# Mutations in a nanobody designed against 14-3-3 epsilon

The target is tyrosine 3-monooxygenase/tryptophan 5-monooxygenase activation protein, epsilon polypeptide 1 (14-3-3 epsilon), from Clupeocephala.

Target sequence: MGLKGDYHRYLAEFATGNDRKEAAENSLVAYKAASDIAMIELPPTHPIRLGLALNFSVFYYEILNSPDRACRLAKEAFDNAIAELDTLSEESYKDSTLIMQLLRDNLTLWTSDVQGDEYDIVAGSEIV

Starting nanobody, numbered sequentially along the chain: QVQLVESGGGLVQAGDSLRLACAASGITGRIAHIGWFRQAPGKEREYIARIKWDSGSTYYADSVKGRYTISRDNAKNTAYLQMNSLKPEDTANYYCAALIIFRGSKYSGLRDYWGQGTQVTVSS

Backbone model:
């Protein structure tokens, strides 16, 4: 299969996504196209598919200022991988589980800013 | 700033060996893997080898399998490509690329970095 050759092509296309190049719309089109291909051709536990989802979610969060979409994308990728853990290979499981941890870490960071007030409802309300 | 610098290219005769090095500097995260690519004149770039940084697991394209060996020195953040039994068709510009895992205060992510390339010319 050419999937290992395509691994760096997918990453190179998304690493050239445009923190500095400006065209957020062009980067969004590129991410959507690559995501569609990865979801068709790769299992949810594949490190290329997971890595794409991670970077695409970061693009939503940092560039498009869309934390809701970033969280949904990261959570869907994480949950789909959890549902198919039996597709992990010994050759790639460390890469896959690492990226899954990064997805979860981002979700924790991104939702704790919103949920911080909610989790302190008892302590914060009673203190005041 | 992450930088990759290739070295070890040159002009050799068919049947000779060369050893390329890819030195990574400015690492602010962790290296996931380093790979080697080559591009001959008038051809598309070819992915030829990769080593996973932590496990040492390797991949080779069929065109180089059995002749090329990728290795790494984690302490020096350097990958090596030993090329044996070189043929004129191995003539190309050779590039290394690294996939870097970073963990930031606002998010974590993956980034790839590329070297400038080093020329290998194999004469008949």
């Amino acid at each position: 299969m050419g999937l290992k050759g395509d691994y760096h092509r997918y990453l190179a296309e998304f690493a050239t996504g445009n923190d500095r190049k400006e065209a957020a719309e062009n980067s969004l089109v590129a991410y959507k196209a690559a995501s569609d291909i990865a979801m068709i051709e790769l299992p949810p536990t594949h490190p290329i598919r997971l890595g794409l989802a991670l970077n695409f979610s970061v693009f939503y969060y940092e560039i498009l200022n869309s934390p809701d979409r970033a969280c949904r994308l990261a959570k869907e990728a994480f949950d789909n991988a959890i549902a198919e853990l039996d597709t992990l290979s010994e050759e790639s499981y460390k890469d896959s589980t690492l990226i899954m941890q990064l997805l979860r870490d981002n979700l924790t960071l991104w939702t704790s800013d919103v949920q911080g007030d909610e989790y302190d409802i008892v302590a914060g309300s009673e203190i005041v | 700033q992450v930088q990759l610098v290739e070295s070890g290219g040159g002009l050799v005769q068919a049947g000779d060996s060369l050893r390329l090095a890819c030195a990574a500097s400015g690492i602010t995260g962790r290296i996931a893997h380093i790979g080697w690519f080559r591009q001959a004149p008038g051809k598309e770039r070819e992915y030829i080898a990769r080593i996973k940084w932590d496990s040492g697991s390797t991949y080779y394209a069929d065109s180089v399998k059995g002749r090329y060996t990728i290795s790494r020195d984690n302490a020096k953040n350097t990958a090596y490509l030993q090329m044996n039994s070189l043929k004129p068709e191995d003539t190309a510009n050779y590039y290394c690329a690294a996939l870097i895992i970073f963990r930031g205060s606002k998010y974590s992510g993956l980034r790839d970095y590329w070297g400038q390339g080093t020329q290998v010319t194999v004469s008949s």

All structures and binding effects here are computed estimates that await experimental confirmation.

## Round 1: Arg50Gln and Leu110Asn

With Arg50Gln in CDR2 and Leu110Asn in CDR3, predicted binding strength is far lower than for the starting nanobody, which remains the working design. Binder Arg50 sits near the like-charged target Lys4, while Leu110 rests against target Gly51 and Leu54. The variant cannot be placed reliably. Losing the hydrophobic leucine may outweigh any relief of repulsion, but the effects are not separated.

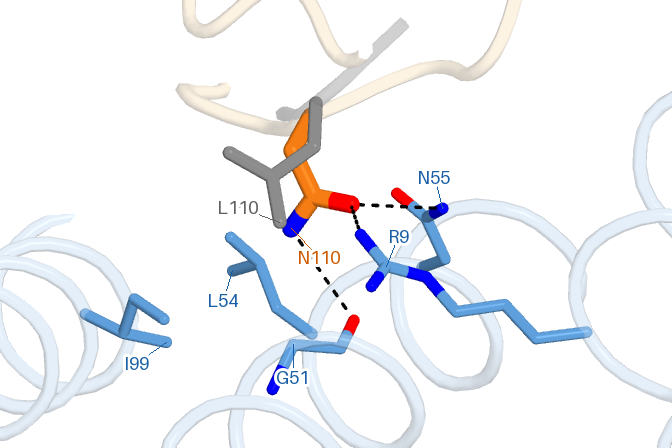
Leu110Asn near target Gly51, Leu54 and Asn55, with the old side chain gray, the new one orange and target residues blue. These views use one predicted model apiece and draw its polar contacts as dashes; some don't hold up in repeat predictions, and the text doesn't count them.

## Round 2: Ser108Asp

The sequence containing Ser108Asp in CDR3 is predicted to bind far more loosely and is set aside. Binder Ser108 lies against target Leu102 and makes a backbone hydrogen bond to Asn106. No dependable binding geometry emerges for the variant, plausibly because a carboxylate is poorly suited beside the target's hydrophobic Leu102 and acidic Asp105.

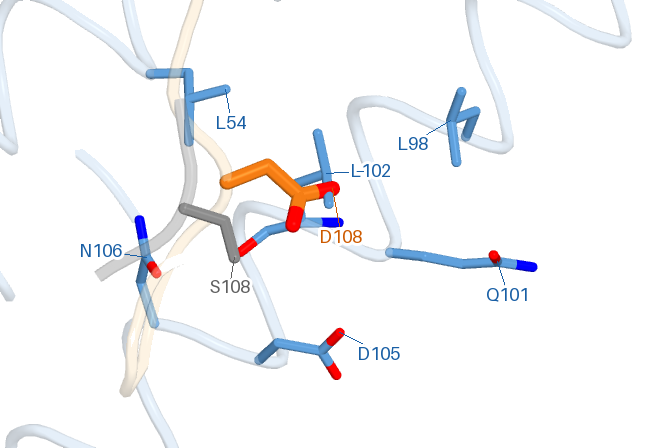
Ser108Asp, overlaid on the earlier pose, near target Leu102, Asp105 and Asn106.

## Round 3: Ala32Phe and Ser55Asp

With Ala32Phe in CDR1 and Ser55Asp in CDR2, the modelled interaction gains strength, and both mutations enter the working design. Neither original residue contacts the target consistently. Phe32 now lies against target Asp95 and Leu98, and Asp55 forms a salt bridge with target Lys94.

Binder His33 also gains a hydrogen bond to target Asp95, while Lys52 loses its bond to target Glu91, and Arg103 and Ser108 leave target Leu102. The added ring surface, the charge pair or both could explain the gain.

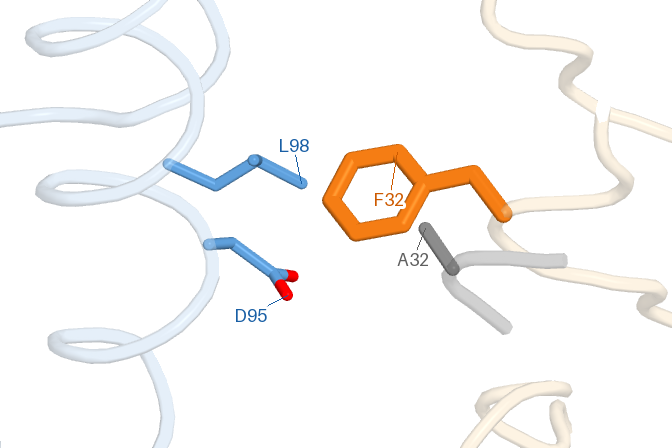
Ala32Phe beside target Asp95 and Leu98.

## Round 4: Gly109Gln

For Gly109Gln in CDR3, the predicted outcome is a gain of affinity, and the mutation is kept. Glycine only grazes target Leu54 and Asn55, whereas glutamine reaches target Val58. Binder Tyr107 picks up target Tyr61, although Leu110 loses contact with target Leu54. The longer side chain probably helps by covering helix surface that glycine leaves open.

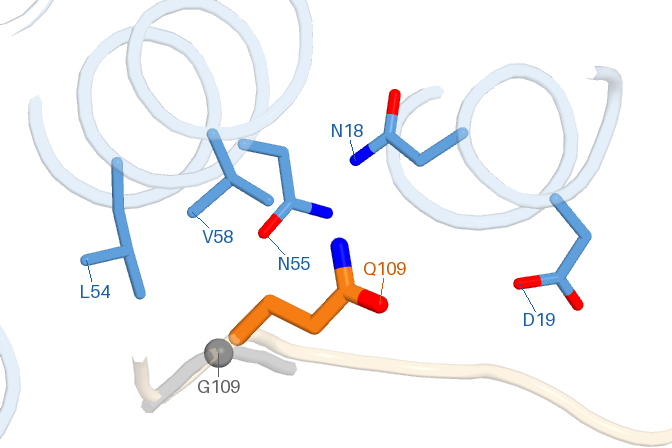
Gly109Gln near target Leu54, Asn55 and Val58.

## Round 5: Lys106Arg and Ser108Asp

Against the working design, the CDR3 variant with Lys106Arg and Ser108Asp is expected to bind far more weakly and is dropped. Binder Lys106 and Ser108 make backbone hydrogen bonds to target Trp110 and Asn106, respectively, but the variant's placement is uncertain. Given round 2, Ser108Asp may be enough to cause the loss, leaving the arginine's effect unknown.

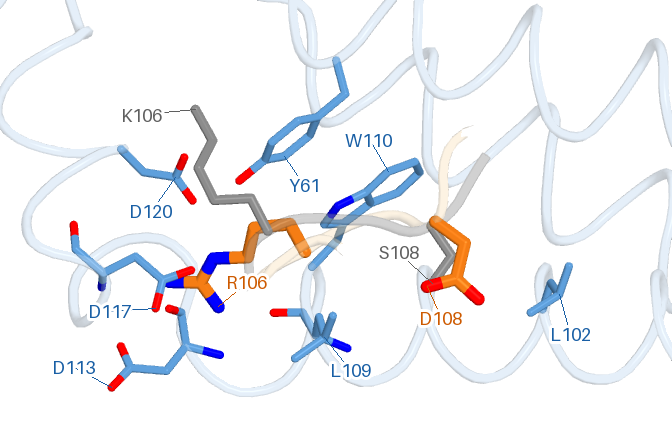
Lys106Arg and Ser108Asp, overlaid on the earlier pose, near target Leu102, Trp110 and Asp113.

## Round 6: Tyr59Thr

Computed binding strength for Tyr59Thr in CDR2 seems about level with the working design, so Tyr59 stays. Both side chains merely brush target Glu91, suggesting that the position contributes little in this pose.

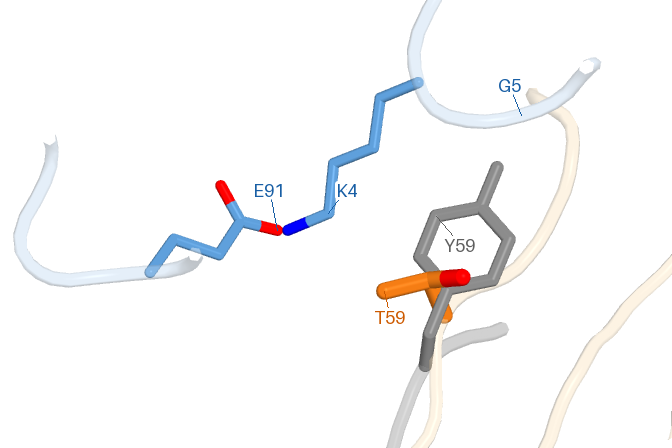
Tyr59Thr near target Lys4, Gly5 and Glu91.

## Round 7: Asp55Ser and Tyr107Arg

The sequence containing Asp55Ser in CDR2 and Tyr107Arg in CDR3 is predicted to bind much more loosely and is not kept. Ser55 gives up the salt bridge to target Lys94. Arg107 retains tyrosine's contacts with target Val58, Glu62 and Trp110 and pairs its charge with Glu62, but loses Tyr61, and the pose shifts. The new salt bridge apparently cannot offset the combined loss of the old one and the aromatic ring.

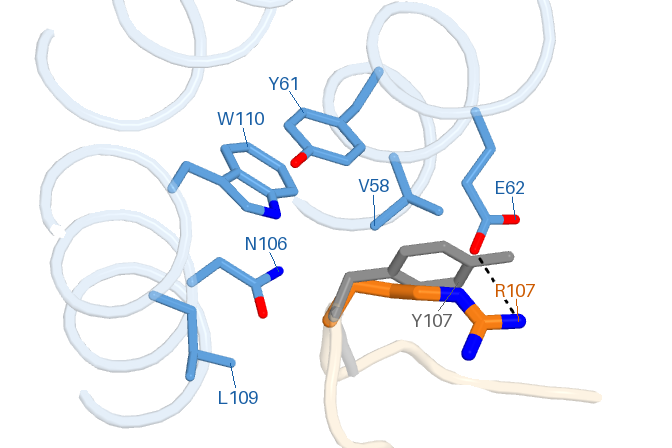
Tyr107Arg among target Val58, Tyr61, Glu62 and Trp110.

## Round 8: Lys52Glu and Gln109Asp

With Lys52Glu in CDR2 and Gln109Asp in CDR3, the modelled interaction loses a great deal of strength, and the working design stands. Binder Lys52 forms a salt bridge with target Asp95, which glutamate would likely repel. At position 109, a short, charged aspartate may cover target Val58 less well than glutamine. Both explanations are tentative because the variant has no well-defined bound position.

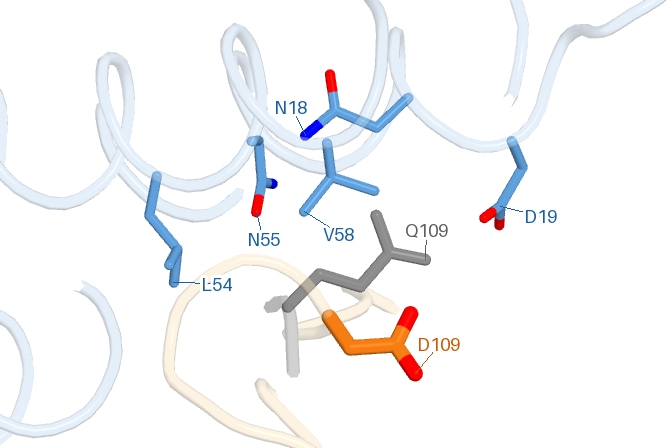
Gln109Asp, overlaid on the earlier pose, near target Leu54, Asn55 and Val58.

## Round 9: Phe32Gly and Tyr107Leu

For Phe32Gly in CDR1 with Tyr107Leu in CDR3, the predicted outcome is a large loss of affinity, and neither is kept. Binder Phe32 covers target Asp95 and Leu98, and Tyr107 nestles among target Val58, Tyr61, Glu62 and Trp110. Removing both rings probably weakens packing at two separate patches, although the variant cannot be positioned with confidence.

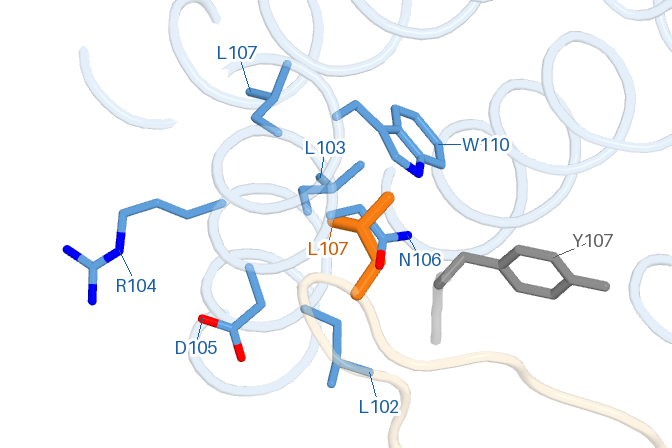
Tyr107Leu, overlaid on the earlier pose, near target Leu102, Asn106 and Trp110.

## Round 10: Lys52Leu and Ser108Tyr

Against the working design, the variant with Lys52Leu in CDR2 and Ser108Tyr in CDR3 is expected to bind more tightly, and both mutations are carried forward. Leu52 rests against target Lys94, replacing the salt bridge to Asp95. Tyr108 keeps the backbone hydrogen bond to target Asn106 and spreads across Leu102, Asp105 and Leu109, a partly hydrophobic surface that should suit a ring.

The pose shifts, and binder Arg50 now pairs with target Asp95 and hydrogen-bonds to the Glu91 backbone, while binder Ser57 bonds to target Lys94. Binder His33 and Tyr107 lose target Asp95 and Tyr61, respectively. The gain cannot be assigned to either mutation alone.

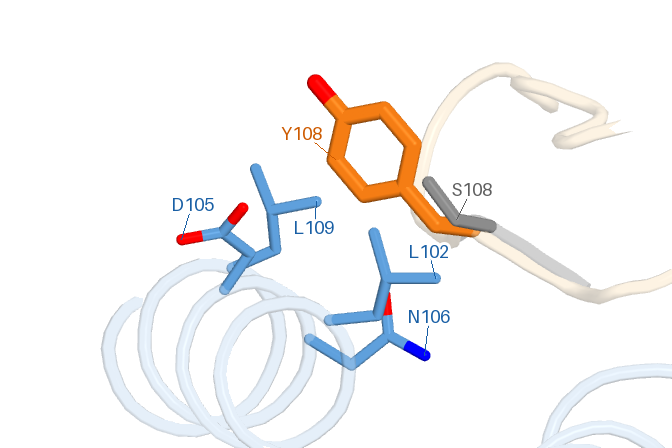
Ser108Tyr beside target Leu102, Asp105, Asn106 and Leu109.

## Round 11: Tyr59Phe and Leu110Ser

With Tyr59Phe in CDR2 and Leu110Ser in CDR3, predicted binding strength is far lower, and the working design is unchanged. Phe59 preserves tyrosine's contact with target Glu91. Ser110 keeps the backbone hydrogen bond to target Asn55 but loses leucine's packing against Leu54 and Ile99. The binder moves, and its Gln109 leaves target Val58. The lost hydrophobic packing at position 110 is the likelier cause.

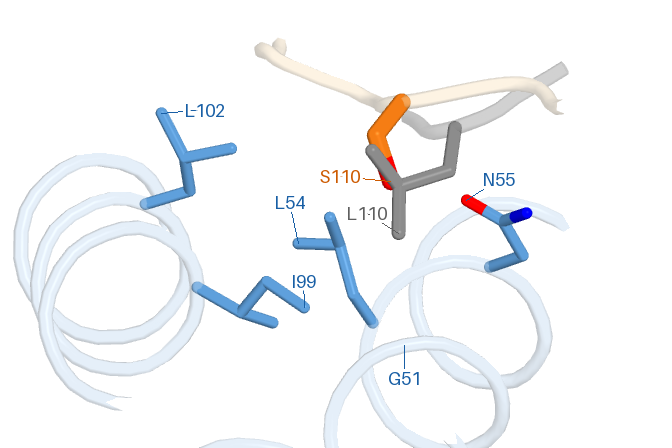
Leu110Ser near target Leu54, Asn55 and Ile99.

## Round 12: Tyr107Lys

The sequence containing Tyr107Lys in CDR3 is predicted to bind more loosely, so tyrosine stays. Lysine still touches target Val58 and Glu62 and adds a salt bridge to Glu62, but no longer contacts Trp110. As round 7 also suggests, a broad ring seems to suit this site better than a flexible, positively charged chain.

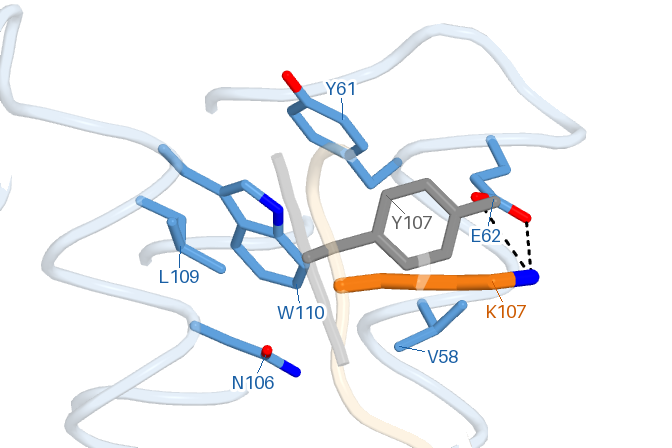
Tyr107Lys near target Val58, Glu62 and Trp110.

## Round 13: Lys106Ser and Tyr107Lys

With Lys106Ser and Tyr107Lys in CDR3, the modelled interaction weakens sharply, and the pair is discarded. Lys107 behaves as in round 12. Ser106 keeps the backbone hydrogen bond to target Trp110 but loses lysine's contact with Tyr61 and salt bridge to Asp113. Binder Leu110 gains target Phe14, yet the loss exceeds that of Tyr107Lys alone, implying that the Lys106 side chain contributes.

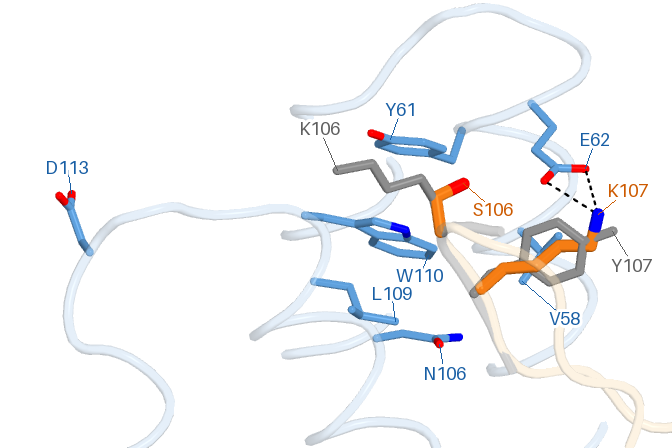
Lys106Ser and Tyr107Lys near target Tyr61, Glu62, Trp110 and Asp113.

## Round 14: Tyr107Leu and Leu110Met

For Tyr107Leu with Leu110Met, both in CDR3, the predicted outcome is a large loss of affinity, and neither is adopted. Leu107 keeps tyrosine's contacts and adds target Tyr61. Met110 retains target Leu54 and Ile99 and adds Leu102, but loses the backbone hydrogen bond to Asn55. That bond or the missing ring may matter, but the contacts do not readily explain so large a loss.

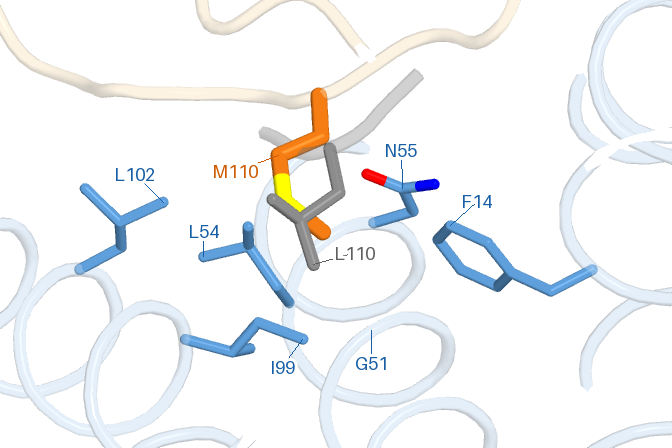
Leu110Met among target Leu54, Asn55, Ile99 and Leu102.

## Round 15: Phe32His and Arg111Trp

Against the working design, the variant with Phe32His in CDR1 and Arg111Trp in CDR3 is expected to bind far more weakly and is dropped. His32 retains target Leu98 but loses Asp95, and neither residue at position 111 makes a lasting contact. The pose shifts, breaking contacts from binder Arg50, Ser57 and Ile101 to target Glu91, Lys94 and Leu102, respectively. The more polar histidine may pack less well, or tryptophan may disturb CDR3 indirectly.

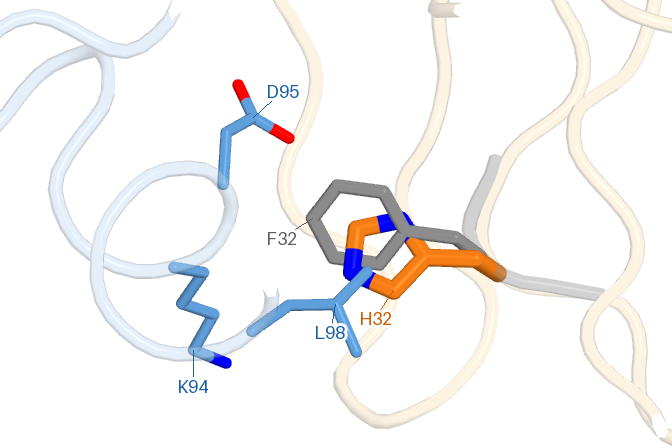
Phe32His, with the old binder overlaid on the new pose, near target Lys94, Asp95 and Leu98.

## Final design

The best design comes from round 10 and carries Ala32Phe, Lys52Leu, Ser55Asp, Ser108Tyr and Gly109Gln. It is predicted to bind far more strongly than the starting nanobody, with a confidently modelled interface.

Final sequence: QVQLVESGGGLVQAGDSLRLACAASGITGRIFHIGWFRQAPGKEREYIARILWDDGSTYYADSVKGRYTISRDNAKNTAYLQMNSLKPEDTANYYCAALIIFRGSKYYQLRDYWGQGTQVTVSS

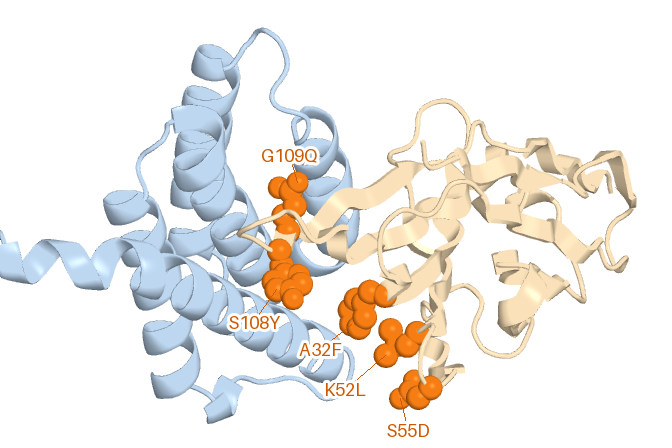
The final complex, with the target pale blue, the binder pale orange and side chains that differ from the start as orange spheres.

## What the predictions favor

The predictions favor a CDR3 that packs broadly against the target's helices. This means Tyr107 against target Val58, Glu62 and Trp110, Tyr108 across target Leu102 and Leu109, Gln109 on target Val58, and hydrophobic Leu110 against target Leu54 and Ile99. Binder Lys106 supplies a positive charge for target Asp113, and positions 106, 108 and 110 make backbone hydrogen bonds.

Around target Glu91, Lys94, Asp95 and Leu98, the favored binder combines nonpolar Phe32 and Leu52 with the complementary charges of Arg50 and Asp55 and a hydrogen bond from Ser57.

The clearest changes to avoid are aspartate at binder position 108 and lysine at 107, even though the latter adds a salt bridge. Paired mutations also argue, less directly, against replacing Phe32, Lys106 or Leu110, against other nonaromatic residues at 107, and against acidic residues at 52 and 109.